Biochemist: What is the target, and where does the binder sit?

Structural biologist: It is a class I SAM-dependent methyltransferase from the Terrabacteria group, possibly just one domain. The binder, a 120-residue nanobody, is modelled against a patch of strands and loops with a little helix. Every structure and every effect on binding here is computed, not measured.

Biochemist: The target sequence is: MDEIRADFDRIARLSTRERWDHNNHYHRYLLKHAPRRCELALDIGCGAGEFTRLLAARSHRVLALDLSPEMIRIARQCSAGCTNIDYRVADVMQCALEEGAYDCIASIATWHHLPFAEIARKVRRAIRPGGGLLVLDLFQGSRADRVMSALAVPVNIGMRLVRGQGLRVPAEIRAAWDAHGRHDTYLTFAEVRRLCAAELPGAIIRRHFFWRYSLVWRKPAGDAG

The starting nanobody, numbered sequentially along its chain, is: QVQLQESGGGLVQPGGSLRLSCAASGSISSLFSAGWYRQDPGKGRELVALILSDGYTRYAGSVKGRFTISRDNAKNTVYLEMSSLKPEDTAVYYCNASDFSTDTKERQFWGQGTQVTVSS

Backbone model:
Amino acid sequence: MDEIRADFDRIARLSTRERWDHNNHYHRYLLKHAPRRCELALDIGCGAGEFTRLLAARSHRVLALDLSPEMIRIARQCSAGCTNIDYRVADVMQCALEEGAYDCIASIATWHHLPFAEIARKVRRAIRPGGGLLVLDLFQGSRADRVMSALAVPVNIGMRLVRGQGLRVPAEIRAAWDAHGRHDTYLTFAEVRRLCAAELPGAIIRRHFFWRYSLVWRKPAGDAG
Amino acid sequence: QVQLQESGGGLVQPGGSLRLSCAASGSISSLFSAGWYRQDPGKGRELVALILSDGYTRYAGSVKGRFTISRDNAKNTVYLEMSSLKPEDTAVYYCNASDFSTDTKERQFWGQGTQVTVSS
Repeated sequence: MDEIRADFDRIARLSTRERWDHNNHYHRYLLKHAPRRCELALDIGCGAGEFTRLLAARSHRVLALDLSPEMIRIARQCSAGCTNIDYRVADVMQCALEEGAYDCIASIATWHHLPFAEIARKVRRAIRPGGGLLVLDLFQGSRADRVMSALAVPVNIGMRLVRGQGLRVPAEIRAAWDAHGRHDTYLTFAEVRRLCAAELPGAIIRRHFFWRYSLVWRKPAGDAG
Repeated sequence: QVQLQESGGGLVQPGGSLRLSCAASGSISSLFSAGWYRQDPGKGRELVALILSDGYTRYAGSVKGRFTISRDNAKNTVYLEMSSLKPEDTAVYYCNASDFSTDTKERQFWGQGTQVTVSS
């Protein structure tokens, strides 16, 4: 009993440190693939605005959407020194995004709540020719991933329990996502690849640590459309 | 119910100028964006100019320095000043506006279009 509790305490401490390091890595990876300068960018599911502020440093204007009024309130508070961010409480699926208006659209940890093909078509239309899409989200692990995760269970469970976003406790994660789950069936990595091939031809999709994928897509320029 | 009505289109010679107007009737609760799009037959619709509620403007590269979008809030009207017009600017021009309702839903409104023809 005491040894088991001590192991979970150690895992919780390690999980918090590793999550902080991975957030920095993911943000840097996405920014490497973003246009160096944007006139207008969109952040879908902006949360507290951490990535939004990074986009704003290279953009004339950023529109940032989140469904949560509380997250938008926090994002505005944390961004008080930024004059080029427009934060809005909005359901992106109920927005008619301005066609061809965006140099860059980004979305972190949000697409698994959305119908993939529909949001992909919506952002494809909204991105200007030559503009880009940056997505970072979760996928459902394969059987091999589940076996390897079981062998590393203390680290994965601890990391998921400490932070909330992307929690990975087998029963607890399923219960949490079932509670949110109108469209929250997790896609497998193969399903993500298939849907991207259909909706976003030429997308670069990569698997990352902790069951995350990134999607980088650049809309063909000019008359290539 | 918001309705948009365009005016100011027509036939003009190369190098000429036109002013398009887009008047909104009805109640716009919280304007988010307004703009102008254009469409040639058989082609997709192109964003020409966009103005956000805080005054930020964006233009298509092909019209920068020649076109100016502006807004008169008192008249609930959006304008497109077009100068140094070229034959390539020939298209149907559509006014667009959007606002947010109180339930986090964006509403988008389109005009019926006005023809601009630049011909020698």

Each round is compared with the baseline, the best design so far. Is the binder improved by changing its Arg107 to Ser?

Structural biologist: It appears so in the prediction, and Ser107 joins the baseline. Neither residue makes a steady contact with the target from this CDR3 position, so the contacts don't explain the gain.

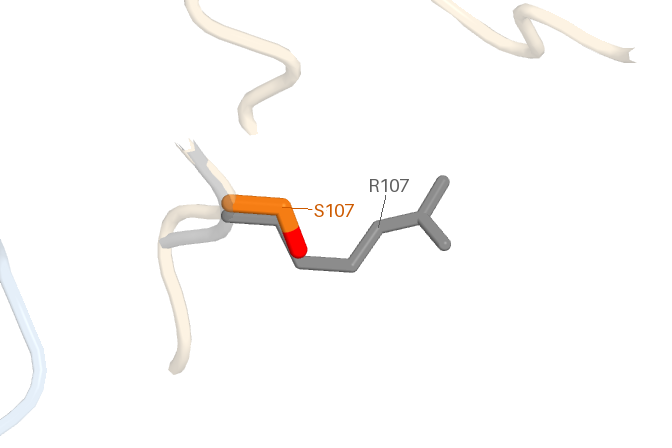
Arg107 to Ser, with the old side chain gray and the new one orange; target residues, blue in these close-ups, are too distant to appear here. In every panel, a dashed line is a polar contact in that particular model; the discussion ignores those that don't recur across predictions.

Biochemist: Does Tyr56 to Trp, together with Arg58 to His, give better affinity than the baseline has?

Structural biologist: No, far poorer predicted affinity, with no reliable placement on the target. In CDR2, Tyr56 hydrogen-bonds to the backbone of target Glu39 and lies against His60 and Arg61. Binder Arg58 forms salt bridges with target Glu39 and Asp103 and hydrogen-bonds to the Ala101 backbone. Tryptophan is bulkier, and histidine shorter and mostly uncharged, so either could be responsible.

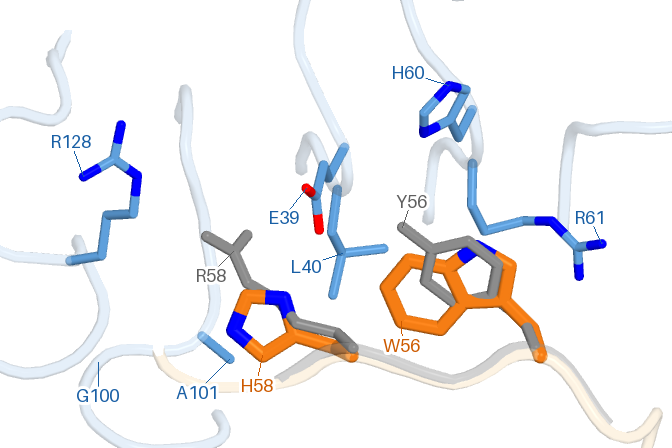
Tyr56 to Trp and Arg58 to His, laid onto the earlier pose near target Glu39, His60, Arg61 and Ala101.

Biochemist: Does Phe100 to Leu strengthen the binder's hold?

Structural biologist: No, predicted binding gets weaker, so Phe100 stays. Its ring, in CDR3, rests against target Ala90 and Cys95, whereas leucine touches Leu63, Arg88 and Cys95. Binder Ser107 gains a hydrogen bond to the target's Ala96 backbone, but Thr104 loses target Ala90 and Asp91, and Lys105 loses Gln94. A broad ring may fill this spot better.

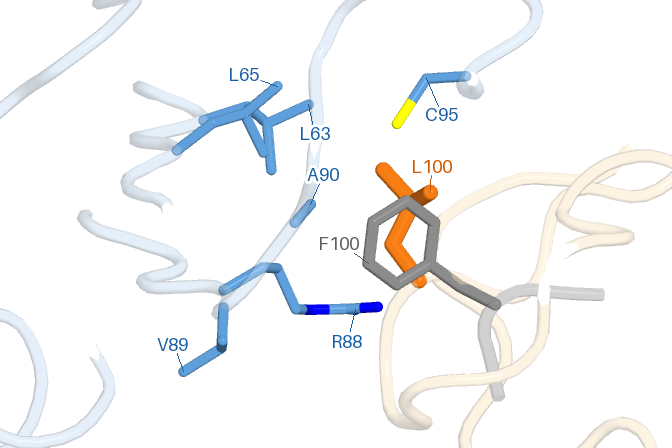
Phe100 to Leu among target Leu63, Arg88, Ala90 and Cys95.

Biochemist: With Ser53 to His and Gln108 to Glu, does it bind more tightly or more loosely?

Structural biologist: More tightly, by prediction, and both replacements enter the baseline. Ser53, in CDR2, only grazes target Arg88, while the longer histidine hydrogen-bonds to Asp86 and Arg88. In CDR3, Glu108 keeps glutamine's contact with target Ala96 and adds a salt bridge to Arg125. Either could supply the gain. Elsewhere, binder Ser33 settles against target Glu98, Phe100 reaches Leu63, and Ser107 bonds to the Ala96 backbone. Binder Thr104 and Lys105 lose the same contacts as in the previous round, so those seem dispensable.

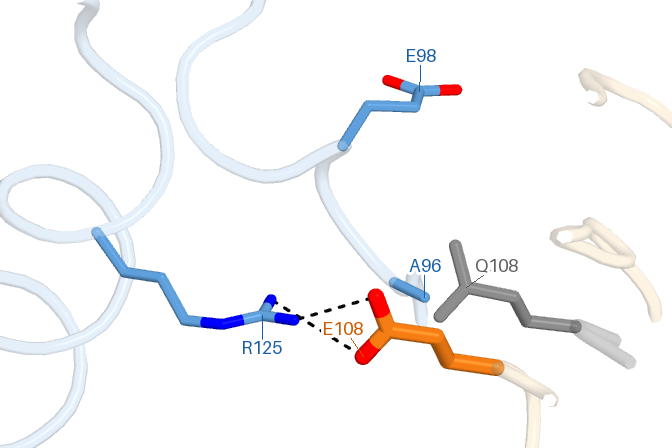
Gln108 to Glu beside target Ala96, Glu98 and Arg125.

Biochemist: Should Leu50 to Ile be considered a downgrade?

Structural biologist: Yes, a large predicted downgrade, and we keep leucine. Leu50, in CDR2, leans against target Glu98, while the isoleucine variant has no convincing bound arrangement. The two are equally hydrophobic, but isoleucine branches nearer the backbone, so I infer that shape matters here.

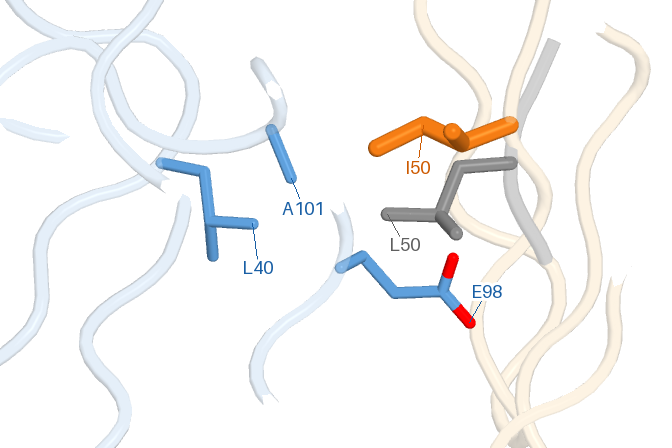
Leu50 to Ile near target Leu40, Glu98 and Ala101.

Biochemist: Is the binder improved by Tyr56 to Gly with Arg58 to Ala?

Structural biologist: It appears not; predicted binding worsens sharply, and the model cannot place the binder with confidence. Glycine removes the ring lying against target His60 and Arg61, and alanine removes the charge that pairs with Glu39 and Asp103. This round can't separate those losses, and neither replacement is kept.

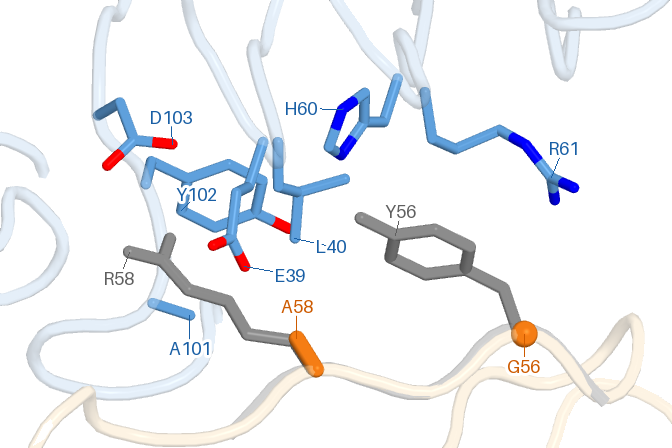
Arg58 to Ala and Tyr56 to Gly, overlaid on the earlier pose beside target Glu39, His60, Arg61 and Asp103.

Biochemist: Does Thr102 to Leu give better affinity?

Structural biologist: No, much poorer computed affinity, and no dependable pose, so threonine remains. Thr102 has no steady target contact in the baseline, which leaves the result unexplained by contacts. Perhaps a larger, greasier side chain alters how CDR3 folds.

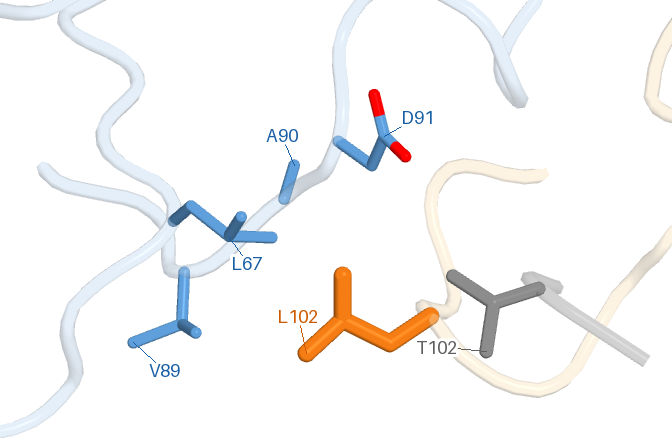
Thr102 to Leu near target Leu67, Val89, Ala90 and Asp91.

Biochemist: Does Phe100 to Glu strengthen its hold?

Structural biologist: No, modelled binding gets far weaker, and the docking becomes uncertain. The baseline's ring sits against target Leu63, Arg88 and Cys95. Glutamate might seem a partner for that arginine, but it would also put a charge against nonpolar neighbors. Since leucine fell short too, the spot probably favors a broad hydrophobic surface. Phe100 stays.

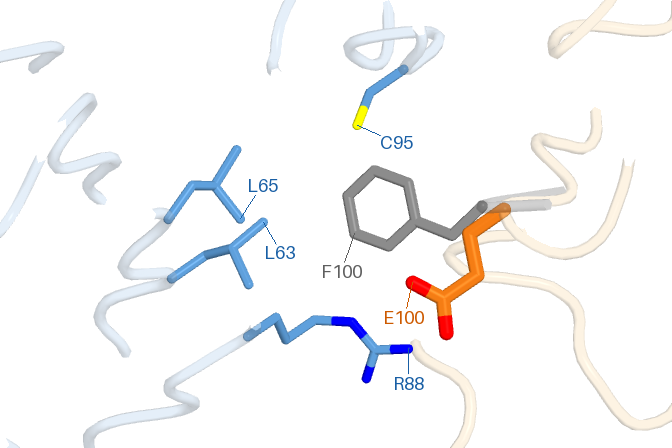
Phe100 to Glu, superimposed on the earlier pose among target Leu63, Leu65, Arg88 and Cys95.

Biochemist: Does the Ser107 to Asp variant bind more tightly or more loosely?

Structural biologist: Far more loosely in the prediction, so serine stays. Ser107 now hydrogen-bonds to the backbone of target Ala96, whereas aspartate makes no lasting contact. The pose shifts, binder His53 loses its bond to target Arg88, and Phe100 leaves Leu63. As serine also outdid arginine, a small, neutral side chain seems to suit this position.

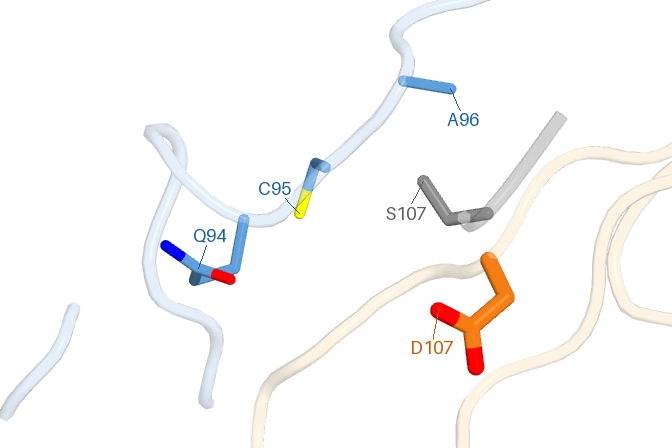
Ser107 to Asp beside target Gln94, Cys95 and Ala96.

Biochemist: Is Leu50 to Asn, combined with Phe100 to Asp, a downgrade?

Structural biologist: Yes, a steep computed downgrade with no trustworthy pose, and both are dropped. Polar groups replace the leucine against target Glu98 and the ring against Leu63, Arg88 and Cys95. Each position has already proved sensitive alone, so I can't divide the blame.

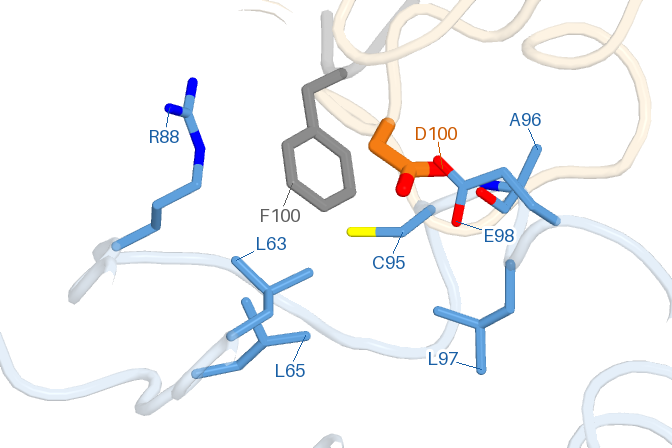
Phe100 to Asp, set onto the earlier pose near target Leu63, Arg88, Cys95 and Glu98.

Biochemist: Is the binder improved by Tyr56 to Arg?

Structural biologist: It appears not; predicted binding worsens greatly, and no clear binding mode emerges. Tyrosine offers a flat ring to target His60 and Arg61, plus its hydrogen bond to the Glu39 backbone. Arginine lacks the ring and would bring positive charge close to Arg61, a plausible source of repulsion. The baseline stands.

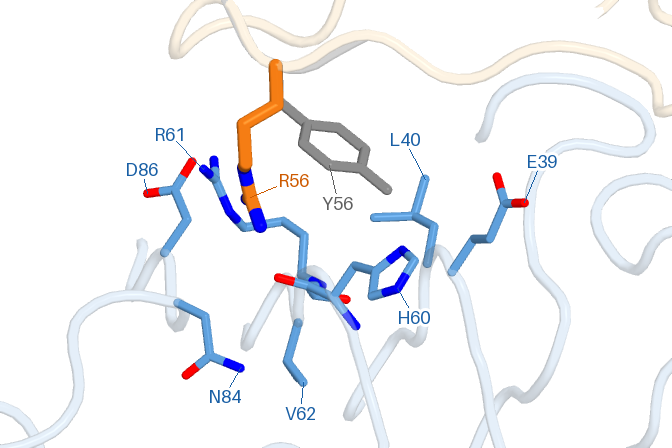
Tyr56 to Arg, laid over the earlier pose by target Glu39, His60 and Arg61.

Biochemist: Does Leu50 to Asp give better affinity?

Structural biologist: No, far poorer expected affinity, with the binder's position unresolved. Aspartate would put a negative charge where leucine meets target Glu98, itself negative. Yet uncharged isoleucine also fared badly, so charge is unlikely to be the whole story. We keep leucine, whose particular shape seems important.

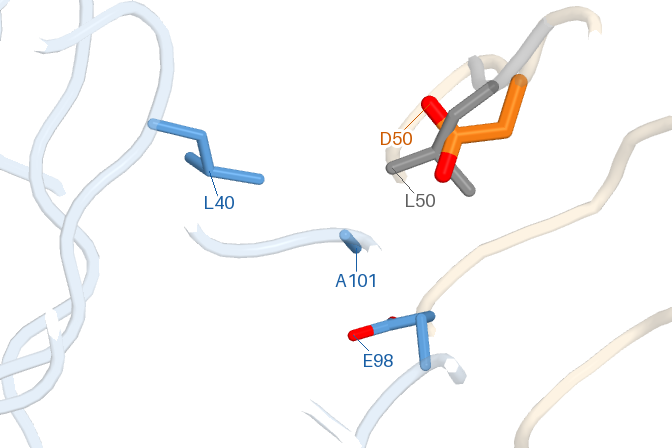
Leu50 to Asp, mapped onto the earlier pose near target Leu40, Glu98 and Ala101.

Biochemist: Does Arg58 to Asn strengthen its hold?

Structural biologist: No, predicted binding gets much weaker, without a credible pose, so asparagine is rejected. It is neutral and short, and cannot reproduce arginine's salt bridges to target Glu39 and Asp103. This single replacement suggests that losing the long, positive side chain could account for the earlier histidine and alanine results too.

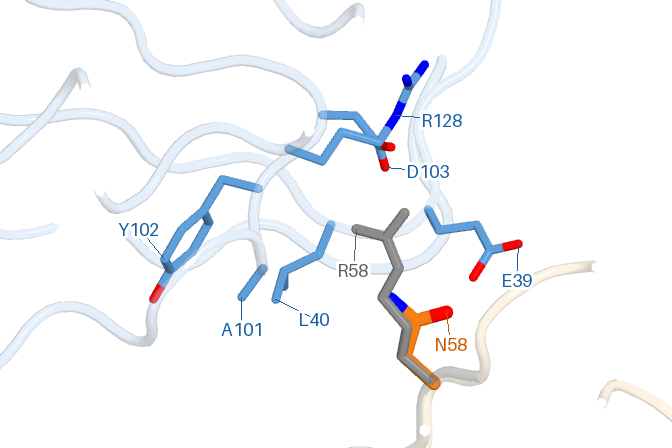
Arg58 to Asn, placed on the earlier pose near target Glu39, Ala101, Asp103 and Arg128.

Biochemist: And does Arg58 to Lys bind more tightly or more loosely?

Structural biologist: More tightly, as modelled, and Lys58 enters the baseline. Lysine preserves the salt bridges to target Glu39 and Asp103 and adds contact with Leu40. It gives up the hydrogen bond to the Ala101 backbone, but unlike arginine it isn't close to the target's positive Arg128. Keeping the attraction while easing that repulsion may explain the gain.

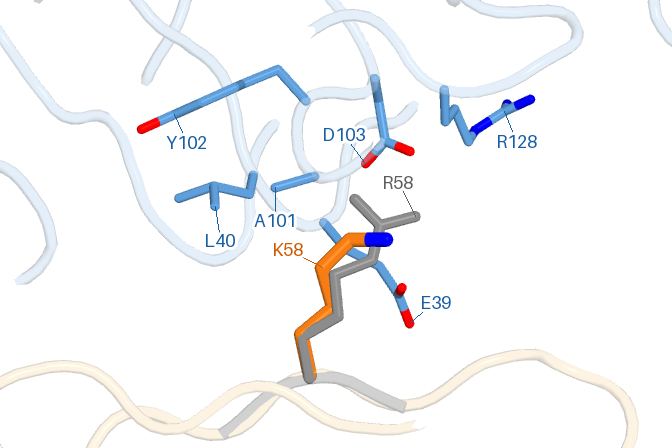
Arg58 to Lys among target Glu39, Leu40, Asp103 and Arg128.

Biochemist: Should Tyr56 to Phe be considered a downgrade?

Structural biologist: No, essentially a lateral move in predicted binding, so tyrosine stays. Phenylalanine loses the hydrogen bond to the target's Glu39 backbone, but still lies against His60 and Arg61 and also touches Leu40. The ring apparently matters more than the hydroxyl.

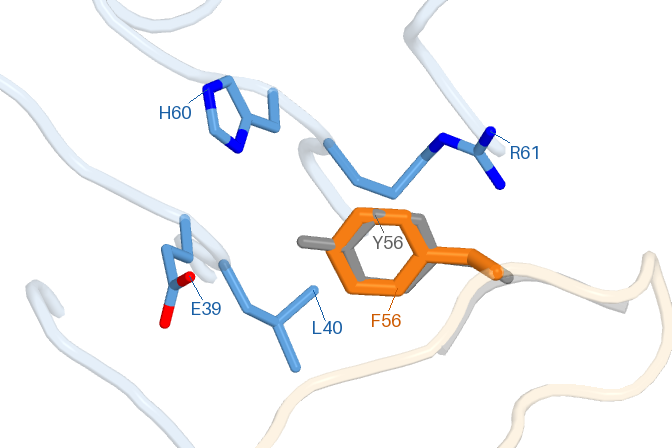
Tyr56 to Phe beside target Glu39, Leu40, His60 and Arg61.

Biochemist: Which design comes out best overall?

Structural biologist: The one carrying Ser53 to His, Arg58 to Lys, Arg107 to Ser and Gln108 to Glu. It is predicted to bind far better than the start, with a confidently modelled interface. Its sequence is: QVQLQESGGGLVQPGGSLRLSCAASGSISSLFSAGWYRQDPGKGRELVALILHDGYTKYAGSVKGRFTISRDNAKNTVYLEMSSLKPEDTAVYYCNASDFSTDTKESEFWGQGTQVTVSS

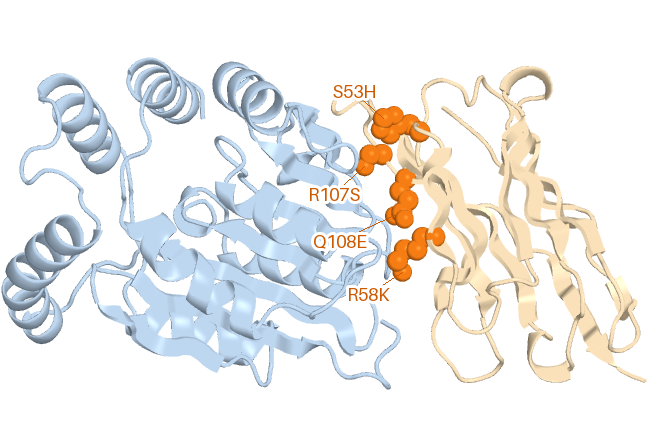
The final complex, with the target pale blue, the binder pale orange, and side chains that differ from the start as orange spheres.

Biochemist: So what does this target want from a binder?

Structural biologist: The predictions favor a long, positive side chain at binder position 58, preferably lysine, facing target Glu39 and Asp103. They favor tyrosine or phenylalanine at 56, against target His60 and Arg61, and phenylalanine at 100, against Arg88. His53 and Glu108, favored as a pair, meet target Asp86 and Arg125 respectively. Leu50 and Ser107 are preferred even though neither keeps a steady contact in the final model, as is Thr102, which now touches target Gln94.

Positions never varied also carry the modelled interface. Binder Phe32 and Ser33 meet target Glu98, Tyr37 and Arg45 hold Glu99, Leu47 touches Ala101, Asp54 pairs with Arg61, and Lys64 pairs with Glu39.

The predictions argue against short, neutral residues at 58, arginine at 56, isoleucine or aspartate at 50, leucine at 100 or 102, and negative charge at 100 or 107.